# Designing a minibinder for the bacterial ribonuclease P protein

The target is the protein component of bacterial ribonuclease P, the enzyme that trims the 5′ ends of precursor tRNAs. The binding site combines a helix face with neighbouring strands and loops, and the binder is a helical protein of 67 residues.

Target sequence: MIHVGERVRYFFRKENRVKRRADFLDAYAHGKSYRRRGVHVFIRERESPDLPTRLGITVTRKVGRAVVRNRLKRVVREVFRLALPRLKSGFTVIVNVGPAATQMTFHELQAELHSVWTQARIWKDDDSAEN

Starting binder: ESENFEEYLENINEESLKKLVKILKGLPKEEAIRILENAGEIYSWDSDDKKILELFREAIEEFKKRQ

Here is the predicted structure of the unmutated complex.
Amino acid sequence: MIHVGERVRYFFRKENRVKRRADFLDAYAHGKSYRRRGVHVFIRERESPDLPTRLGITVTRKVGRAVVRNRLKRVVREVFRLALPRLKSGFTVIVNVGPAATQMTFHELQAELHSVWTQARIWKDDDSAEN
Amino acid sequence: ESENFEEYLENINEESLKKLVKILKGLPKEEAIRILENAGEIYSWDSDDKKILELFREAIEEFKKRQ
């Protein structure tokens, strides 16, 4: 059972999307950078920890045709959506997807992204671990 | 018309880099430099185009010279 395994609905709403250019630029300018196989992630604290955590995704055209790129965007959104009830609020997360991601399964991409969430200490439970 | 920043990053070429630089002129130079450094690093991850990488380096140096 996942720690949010009750009847928690896994929502990905408008408020969980990065839409504005300024928010992408802020994350690139001020976010912490995490590089993993297939993904490069920026994580930036929002101006208030009470604001929803949100996701922006880029997929380089070098990955392939639009169908392939859109599939990878869906995978990253699904990984994020499933994790979101366990993530702290108050973050902007930008995921840049590179060509290596085409060689990765859902579980492999999930593992890489979860590793970033762990290192960035954005899991709700990580605060109790202190470091 | 559309200010979709993702499009600039998803298809970086000489034209889209010029547009990015123009947008960045409205920011403090330290932010512009960091954005270019990060965008260039991501670009180099999926491309070996030395001309575009050189344009990133040139843009960064131009911002470093500004007040």
């Amino acid at each position: 059972m996942i720690h949010v395994g009750e009847r928690v609905r896994y929502f990905f709403r408008k408020e969980n999307r990065v839409k504005r250019r300024a928010d992408f630029l802020d994350a690139y300018a001020h976010g912490k950078s995490y590089r993993r196989r297939g993904v490069h992630v920026f994580i930036r604290e929002r101006e208030s920890p009470d604001l929803p955590t949100r996701l922006g995704i880029t997929v380089t055209r070098k990955v392939g045709r639009a169908v392939v790129r859109n599939r990878l965007k869906r995978v990253v959104r699904e990984v994020f959506r499933l994790a979101l009830p366990r993530l702290k609020s108050g973050f902007t997360v930008i995921v840049n997807v590179g060509p290596a991601a085409t060689q990765m399964t859902f579980h492999e991409l999930q593992a890489e992204l979860h590793s970033v969430w762990t290192q960035a200490r954005i899991w709700k439970d990580d605060d109790s671990a202190e470091n | 018309e559309s200010e979709n920043f993702e499009e600039y990053l998803e298809n970086i070429n000489e034209e889209s880099l010029k547009k990015l630089v123009k947008i960045l002129k409205g920011l403090p130079k330290e932010e512009a430099i960091r954005i270019l450094e990060n965008a260039g690093e991501i670009y180099s991850w999926d491309s070996d185009d030395k001309k575009i990488l050189e344009l990133f380096r040139e843009a960064i140096e131009e911002f470093k010279k500004r007040q």

On the target, the helix presents F24, L25, Y28 and A29, and the strands present H40, F42, T58, V59 and N96. Basic residues, including R21, R35, R61, K62 and K73, border the site. The binder meets this surface mainly with its first and third helices.

Nothing here is measured in a lab: structures and outcomes alike are computed. Each trial mutates the working design, meaning the best binder so far, and is compared with it.

## Trial 1: E3D, E10Q, I23F, E41G

How do these four mutations affect the favourability of binding?

It is predicted to fall sharply. In helix 1, binder E10 forms a salt bridge with target K73 and hydrogen bonds to the target backbone at V59 and R61. Neutral Q10 keeps only the V59 bond. In helix 3, G41 gives up the salt bridge to target R35. D3 gains a backbone bond to target R21, while F23 shifts from target R21 to L25. The lost charge pairs are plausible causes, though neither is tested alone.

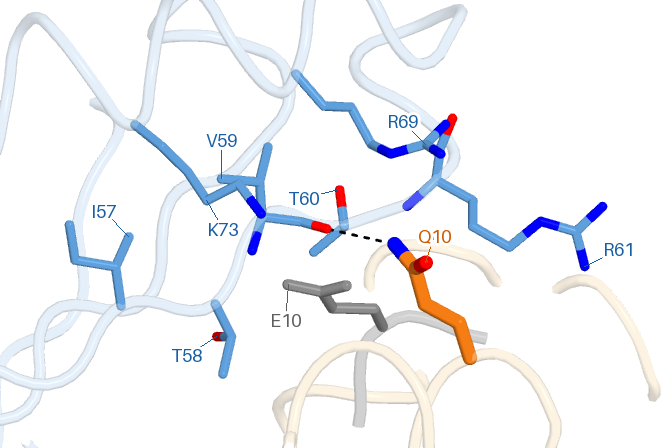
E10Q near target V59, R61 and K73, with the old side chain gray, the new one orange and target residues blue. The close-ups each come from a single predicted structure, whose polar contacts are dashed; the text follows the consensus of the predictions, so the two can differ.

## Trial 2: S2A, G26E, W45M, D46S

What does this set do to binding?

It boosts predicted binding. In helix 3, M45 keeps tryptophan's contacts with target V39 and H40 but leaves G38 and G98. S46 still lies against target T60, K62 and P99, without aspartate's hydrogen bonds. A2 and E26 make no steady contact. Elsewhere, binder E1 pairs with target R21 and binder N38 settles against target Y28. These contacts do not single out a cause. All four mutations enter the working design.

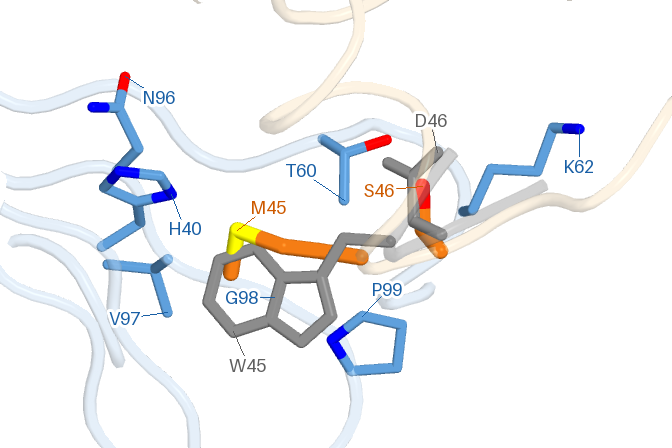
W45M and D46S beside target H40, T60, K62 and P99.

## Trial 3: N11Q, N38F, E41Q, S46E

What is the verdict on these mutations: tighter, looser or the same?

Much looser, by prediction. F38 adds contact with target H40 but loses asparagine's hydrogen bond to the backbone of target Y28, and Q41 cannot form the salt bridge with target R35. E46 gains a bond to target T60 while leaving K62, and Q11 stays on target R61. The new contacts apparently fail to make up for the lost polar anchors.

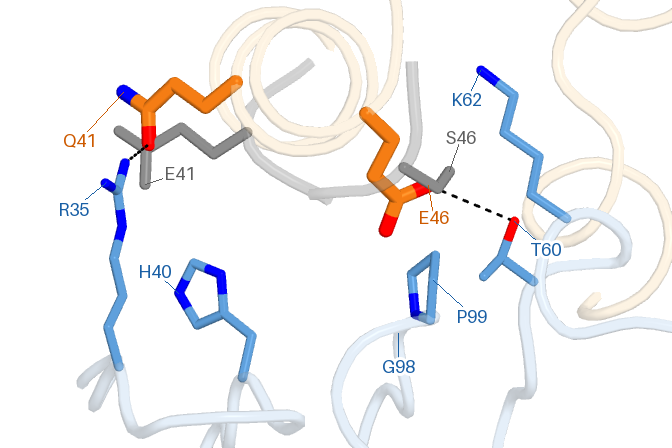
S46E and E41Q near target R35, T60, K62 and P99.

## Trial 4: L9Y, E31V, I42W

Would these three mutations hurt how the binder sticks?

Yes, they are predicted to hurt badly, leaving no reliable binding pose. Binder L9 normally rests on target Y28 and T58, and I42 fits among target Y28, H40, F42 and N96. Large rings may crowd these places. V31 also cannot make glutamate's hydrogen bond to target H30.

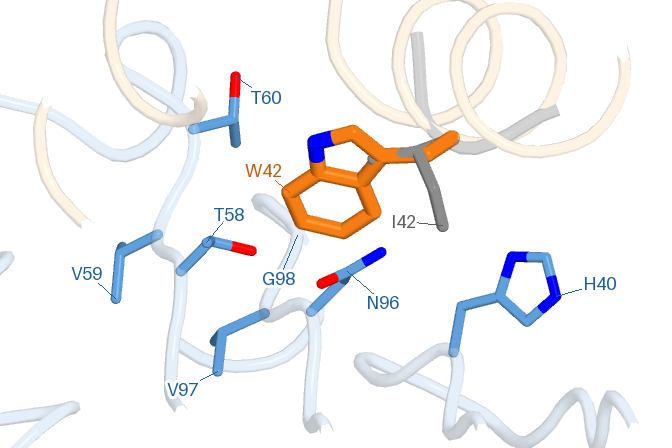
I42W with target H40, T58 and N96.

## Trial 5: F5L

How does F5L affect the favourability of binding?

It is predicted to stay about level. In helix 1, binder F5 covers target R21, F24 and L25. Leucine loses R21 but keeps the two hydrophobic partners, suggesting that an aromatic ring is optional. The working design retains F5.

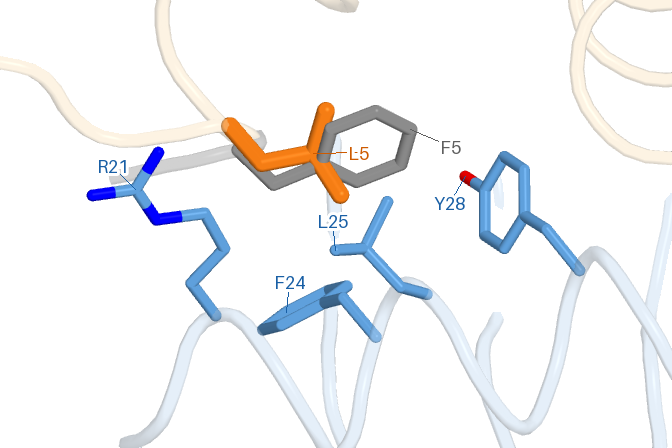
F5L against target R21, F24 and L25.

## Trial 6: F5E

Briefly, how does F5E change binding?

It severely erodes predicted binding. Glutamate only grazes target V18 and F24, losing phenylalanine's hold on the target helix. Since leucine is tolerated, the likely problem is a charge placed against a hydrophobic patch.

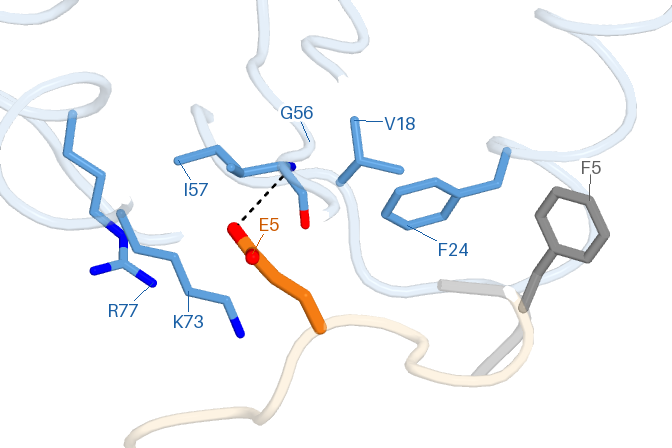
F5E near target V18 and F24, with the old binder laid onto the new pose.

## Trial 7: M45L

Does M45L make binding tighter, looser or the same?

Looser, in the model. Binder M45 lies on target V39 and H40, whereas leucine touches H40 and G98. Methionine's flexible, unbranched chain may follow this strand surface better. The working design keeps it.

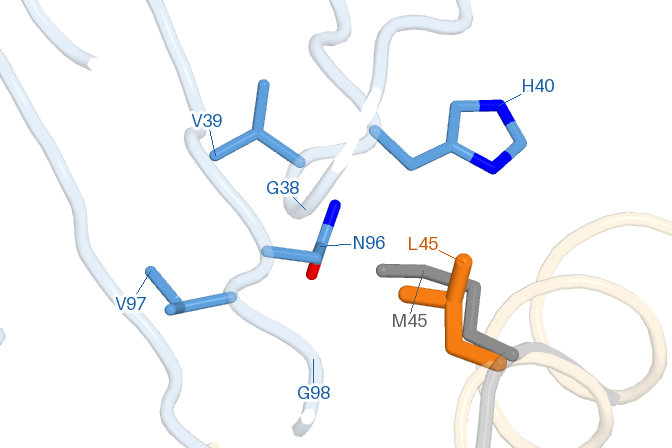
M45L beside target V39, H40 and G98.

## Trial 8: E6V

Would E6V weaken the binder's grip?

No, it is predicted to help. In helix 1, glutamate touches target F24, while valine reaches both F24 and T58. A compact nonpolar group probably suits the aromatic ring better than a charged one. Nearby, binder A2 now meets target F24 and forms a backbone hydrogen bond with target K19, although binder E1 loses its salt bridge. V6 joins the working design.

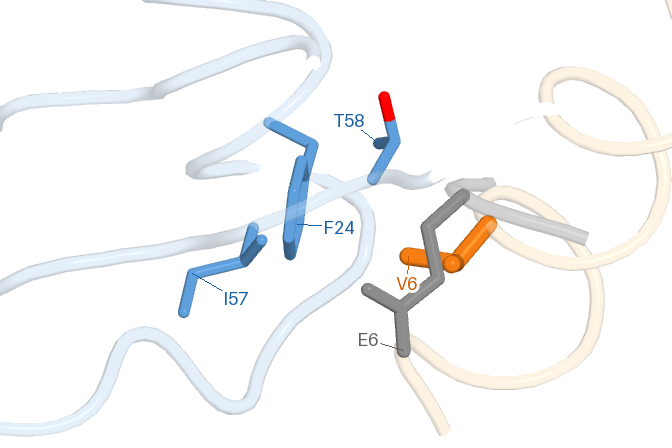
E6V with target F24, I57 and T58.

## Trial 9: A2W, E10D, R34H

What happens to the favourability of binding with these mutations?

The predicted value drops steeply. D10 keeps the backbone bonds to target V59 and R61 but loses the T58 contact and the K73 salt bridge. W2 adds contact with target V18, and H34 gains a bond to the backbone of target A29. Aspartate's shorter reach is a likely culprit, though the other mutations may contribute.

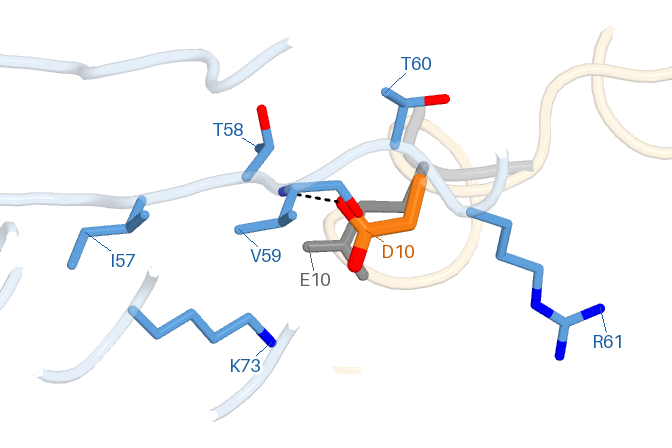
E10D near target T58, V59, R61 and K73.

## Trial 10: A39S

In short, what does A39S do to binding?

It erodes predicted binding. In helix 3, alanine just brushes target Y28, and serine makes no steady contact. So small a contact explains little by itself, but a hydroxyl may be unwelcome beside the ring, and serine favors helices less than alanine does.

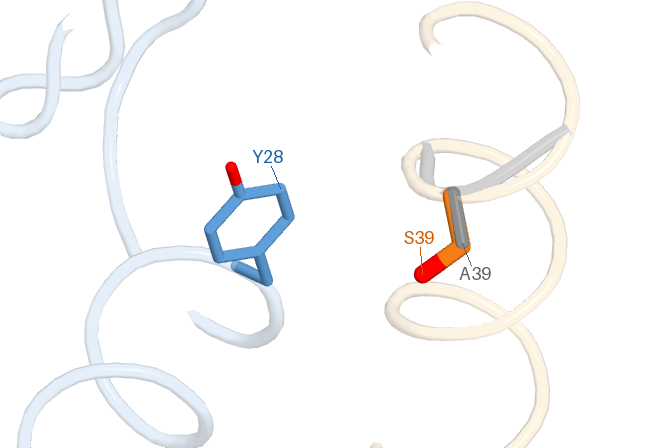
A39S beside target Y28.

## Trial 11: R34E, N38Q, E41K, I42V

Is binding tighter, looser or the same after these mutations?

Far looser is the prediction, with no dependable pose. All four lie in helix 3. K41 puts a positive charge where glutamate pairs with target R35, and E34 reverses the charge beside target A29. Q38 lengthens the side chain that bonds to target Y28, while V42 shortens a central hydrophobic one. Their effects cannot be separated.

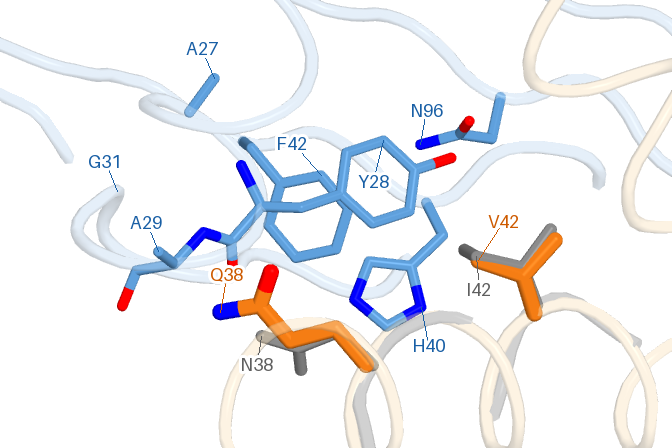
I42V and N38Q near target Y28, H40 and F42, with the variant laid onto the earlier design's pose.

## Trial 12: E1D

Would E1D hurt how the binder holds on?

No, the model suggests no real effect. At the binder's N-terminus, either acid only skims target K19, R20 and R21, so length probably matters little. The working design is unchanged.

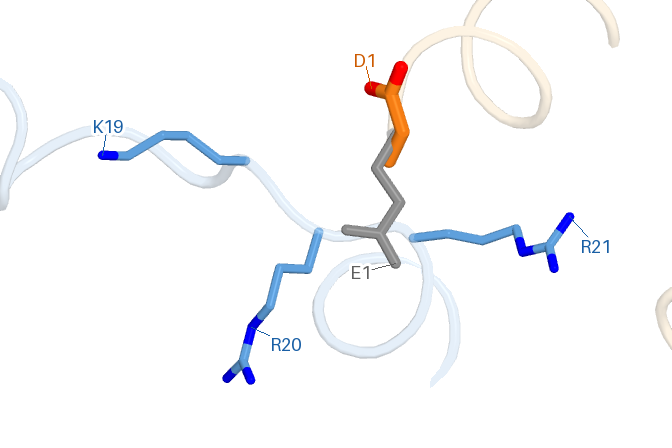
E1D near target K19, R20 and R21.

## Trial 13: R34H, I42L, S46D

How does the favourability of binding respond to this set?

It is predicted to plunge, and the model cannot place the binder with confidence. Leucine branches differently from isoleucine and may fit poorly among target Y28, H40, F42 and N96. However, H34 also alters the contact with target A29, and D46 restores a charge beside target K62 and P99, so the cause is uncertain.

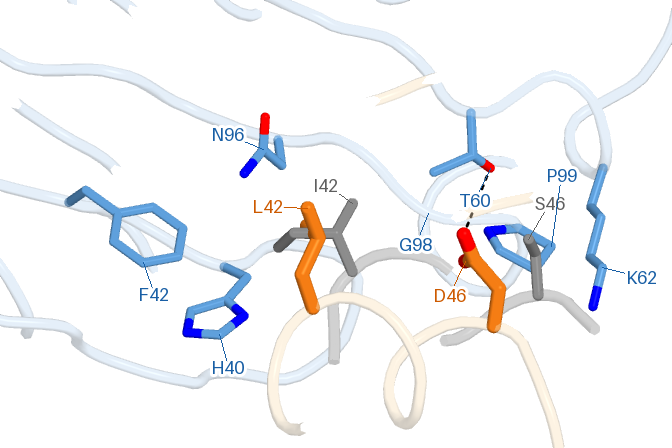
S46D and I42L with target H40, F42, K62 and P99.

## Trial 14: E1D, A2P, L24M

Put briefly, how do these mutations change binding?

They greatly weaken predicted binding, and the pose becomes uncertain. E1D alone is neutral, and binder L24 hardly reaches target L25. Suspicion therefore falls on proline, which has no amide hydrogen and could disrupt the backbone bond between binder A2 and target K19. M24 might also disturb the binder's own packing.

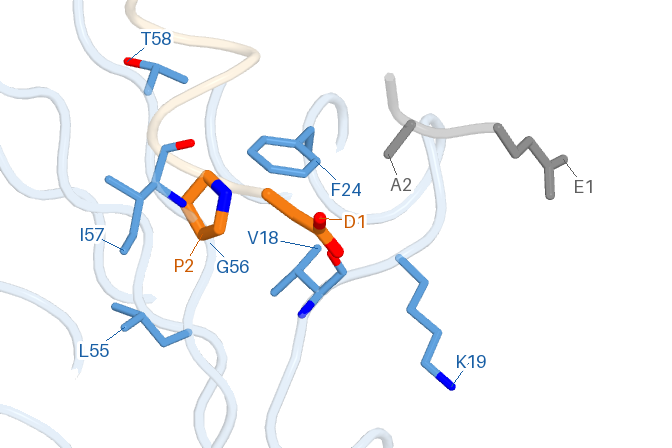
A2P and E1D near target K19 and F24, with the variant laid onto the earlier design's pose.

## Trial 15: I35T

What is the verdict on I35T: tighter, looser or the same?

Much looser, as modelled. From helix 3, binder I35 spans target L25, Y28 and A29. Smaller, polar threonine keeps only Y28, and binder A2 loses its backbone bond to target K19. A new salt bridge from binder E26 to target R21 does not compensate, suggesting that hydrophobic coverage matters more.

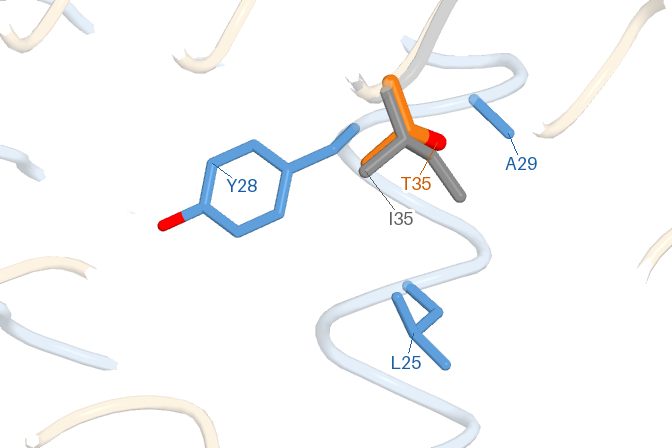
I35T against target L25, Y28 and A29.

## Trial 16: V6I, L9V, R34K, E41D

Would this combination hurt the binder's hold?

Yes, it is expected to hurt greatly, and no trustworthy pose emerges. V9 may fall short of target Y28, and D41 may not reach target R35. I6 adds bulk by target F24 and T58, while K34 keeps the positive charge by target A29. These conservative swaps may spoil the fit, but none is isolated.

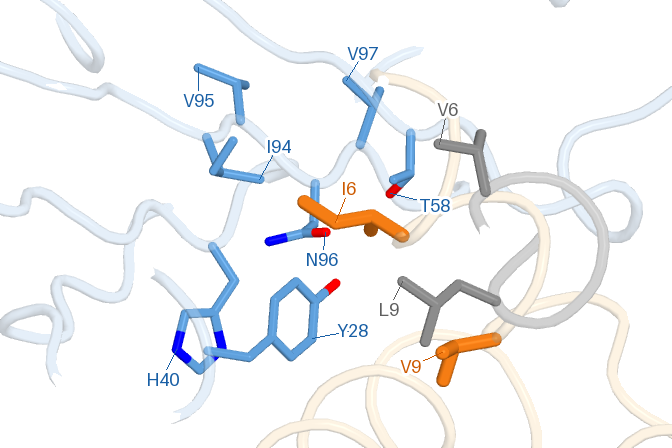
V6I and L9V near target Y28 and T58, with the variant laid onto the earlier design's pose.

## Trial 17: E1D, R34K, A39L

How do these mutations affect the favourability of binding?

It is predicted to rise. L39 sits against target Y28, which alanine only brushes. K34 keeps arginine's contact with target A29, and D1 stays peripheral. Binder L9 also gains target T58, and M45 gains target N96 and G98. Better coverage of Y28 is a plausible reason and fits the setback with A39S, though L39 is not tested alone. All three mutations enter the working design.

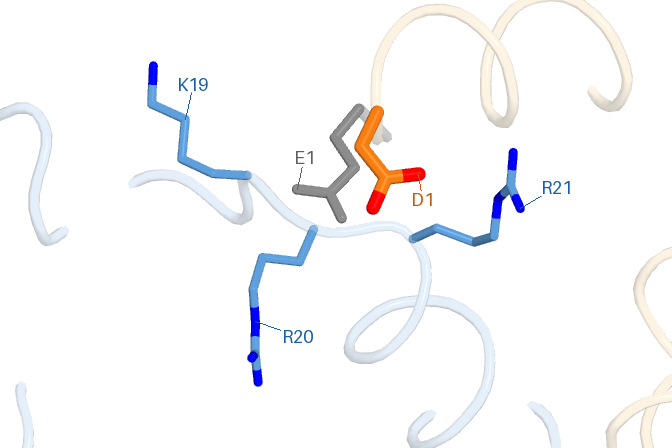
E1D beside target K19, R20 and R21.

## Trial 18: E10Y

What does E10Y do to binding?

It strongly erodes predicted binding. Tyrosine touches target T58 and T60 but loses the V59 and R61 backbone bonds and the K73 salt bridge. Binder E7 pairs with K73 instead, while binder F5 leaves target F24 and binder L9 leaves target Y28. This single mutation suggests that glutamate helps position all of helix 1.

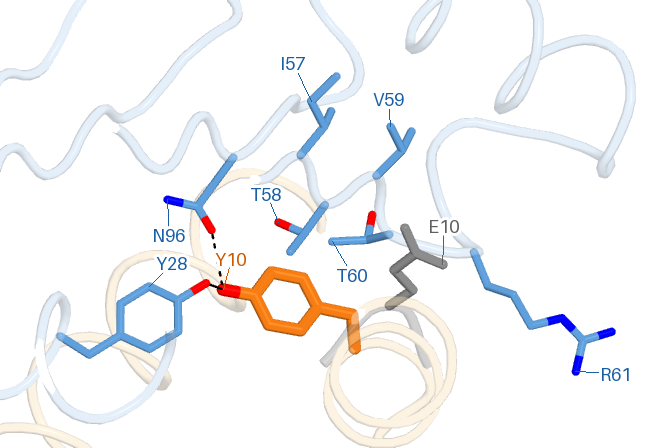
E10Y near target T58, V59, T60 and R61.

## Trial 19: L9R, E10L, L24M, I42F

Do these mutations leave binding tighter, looser or the same?

Far looser, by prediction, with no credible pose. R9 brings charge to a nonpolar contact with target Y28, L10 cannot form the salt bridge with target K73, and F42 may crowd target H40 and F42. M24 lies at the interface's edge. Any of the first three could account for the loss.

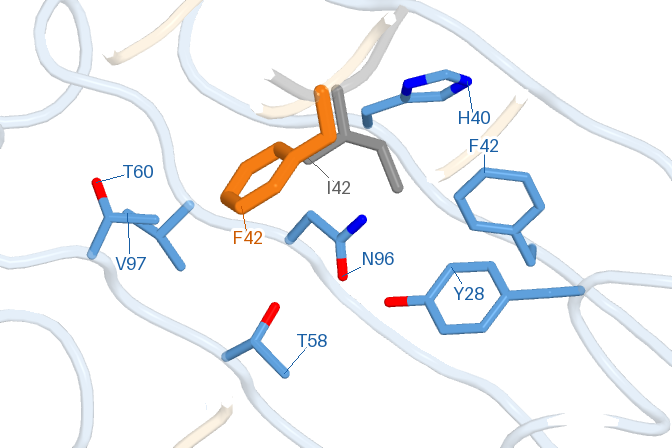
I42F among target Y28, H40, F42 and N96.

## What this target wants from a binder

The best design comes from trial 17 and carries E1D, S2A, E6V, G26E, R34K, A39L, W45M and D46S. It is predicted to bind far better than the starting binder, with a confidently modelled interface.

Final binder: DAENFVEYLENINEESLKKLVKILKELPKEEAIKILENLGEIYSMSSDDKKILELFREAIEEFKKRQ

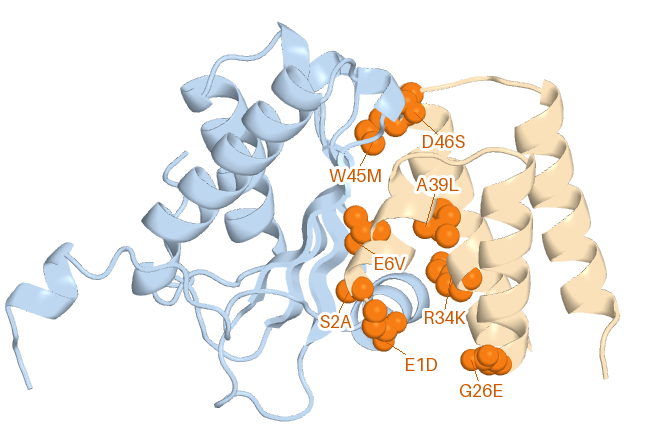
The final complex, with the target pale blue, the binder pale orange and side chains that differ from the start as orange spheres.

The predictions favor hydrophobic coverage of target F24, L25, Y28 and A29. On the binder, that means phenylalanine or leucine at 5, valine at 6, isoleucine at 35 and probably leucine at 39. Binder L9 and I42 complete this core, and every variant replacing either loses its pose, though always with other mutations present. At 45, methionine suits the target's strands better than leucine.

Around the core, the predictions favor polar groups with the right reach. The clearest is binder E10, which engages target V59, R61 and K73. Combined mutations also support keeping binder E41 for target R35, N38 for the backbone of target Y28, and alanine at 2 near target K19. Position 1 accepts either acid.

The changes to avoid are a charge at 5, small polar residues at 35 or 39, and replacement of E10. With less certainty, the predictions also disfavor proline at 2, reshaping 9 or 42, and removing, shortening or reversing the acid at 41.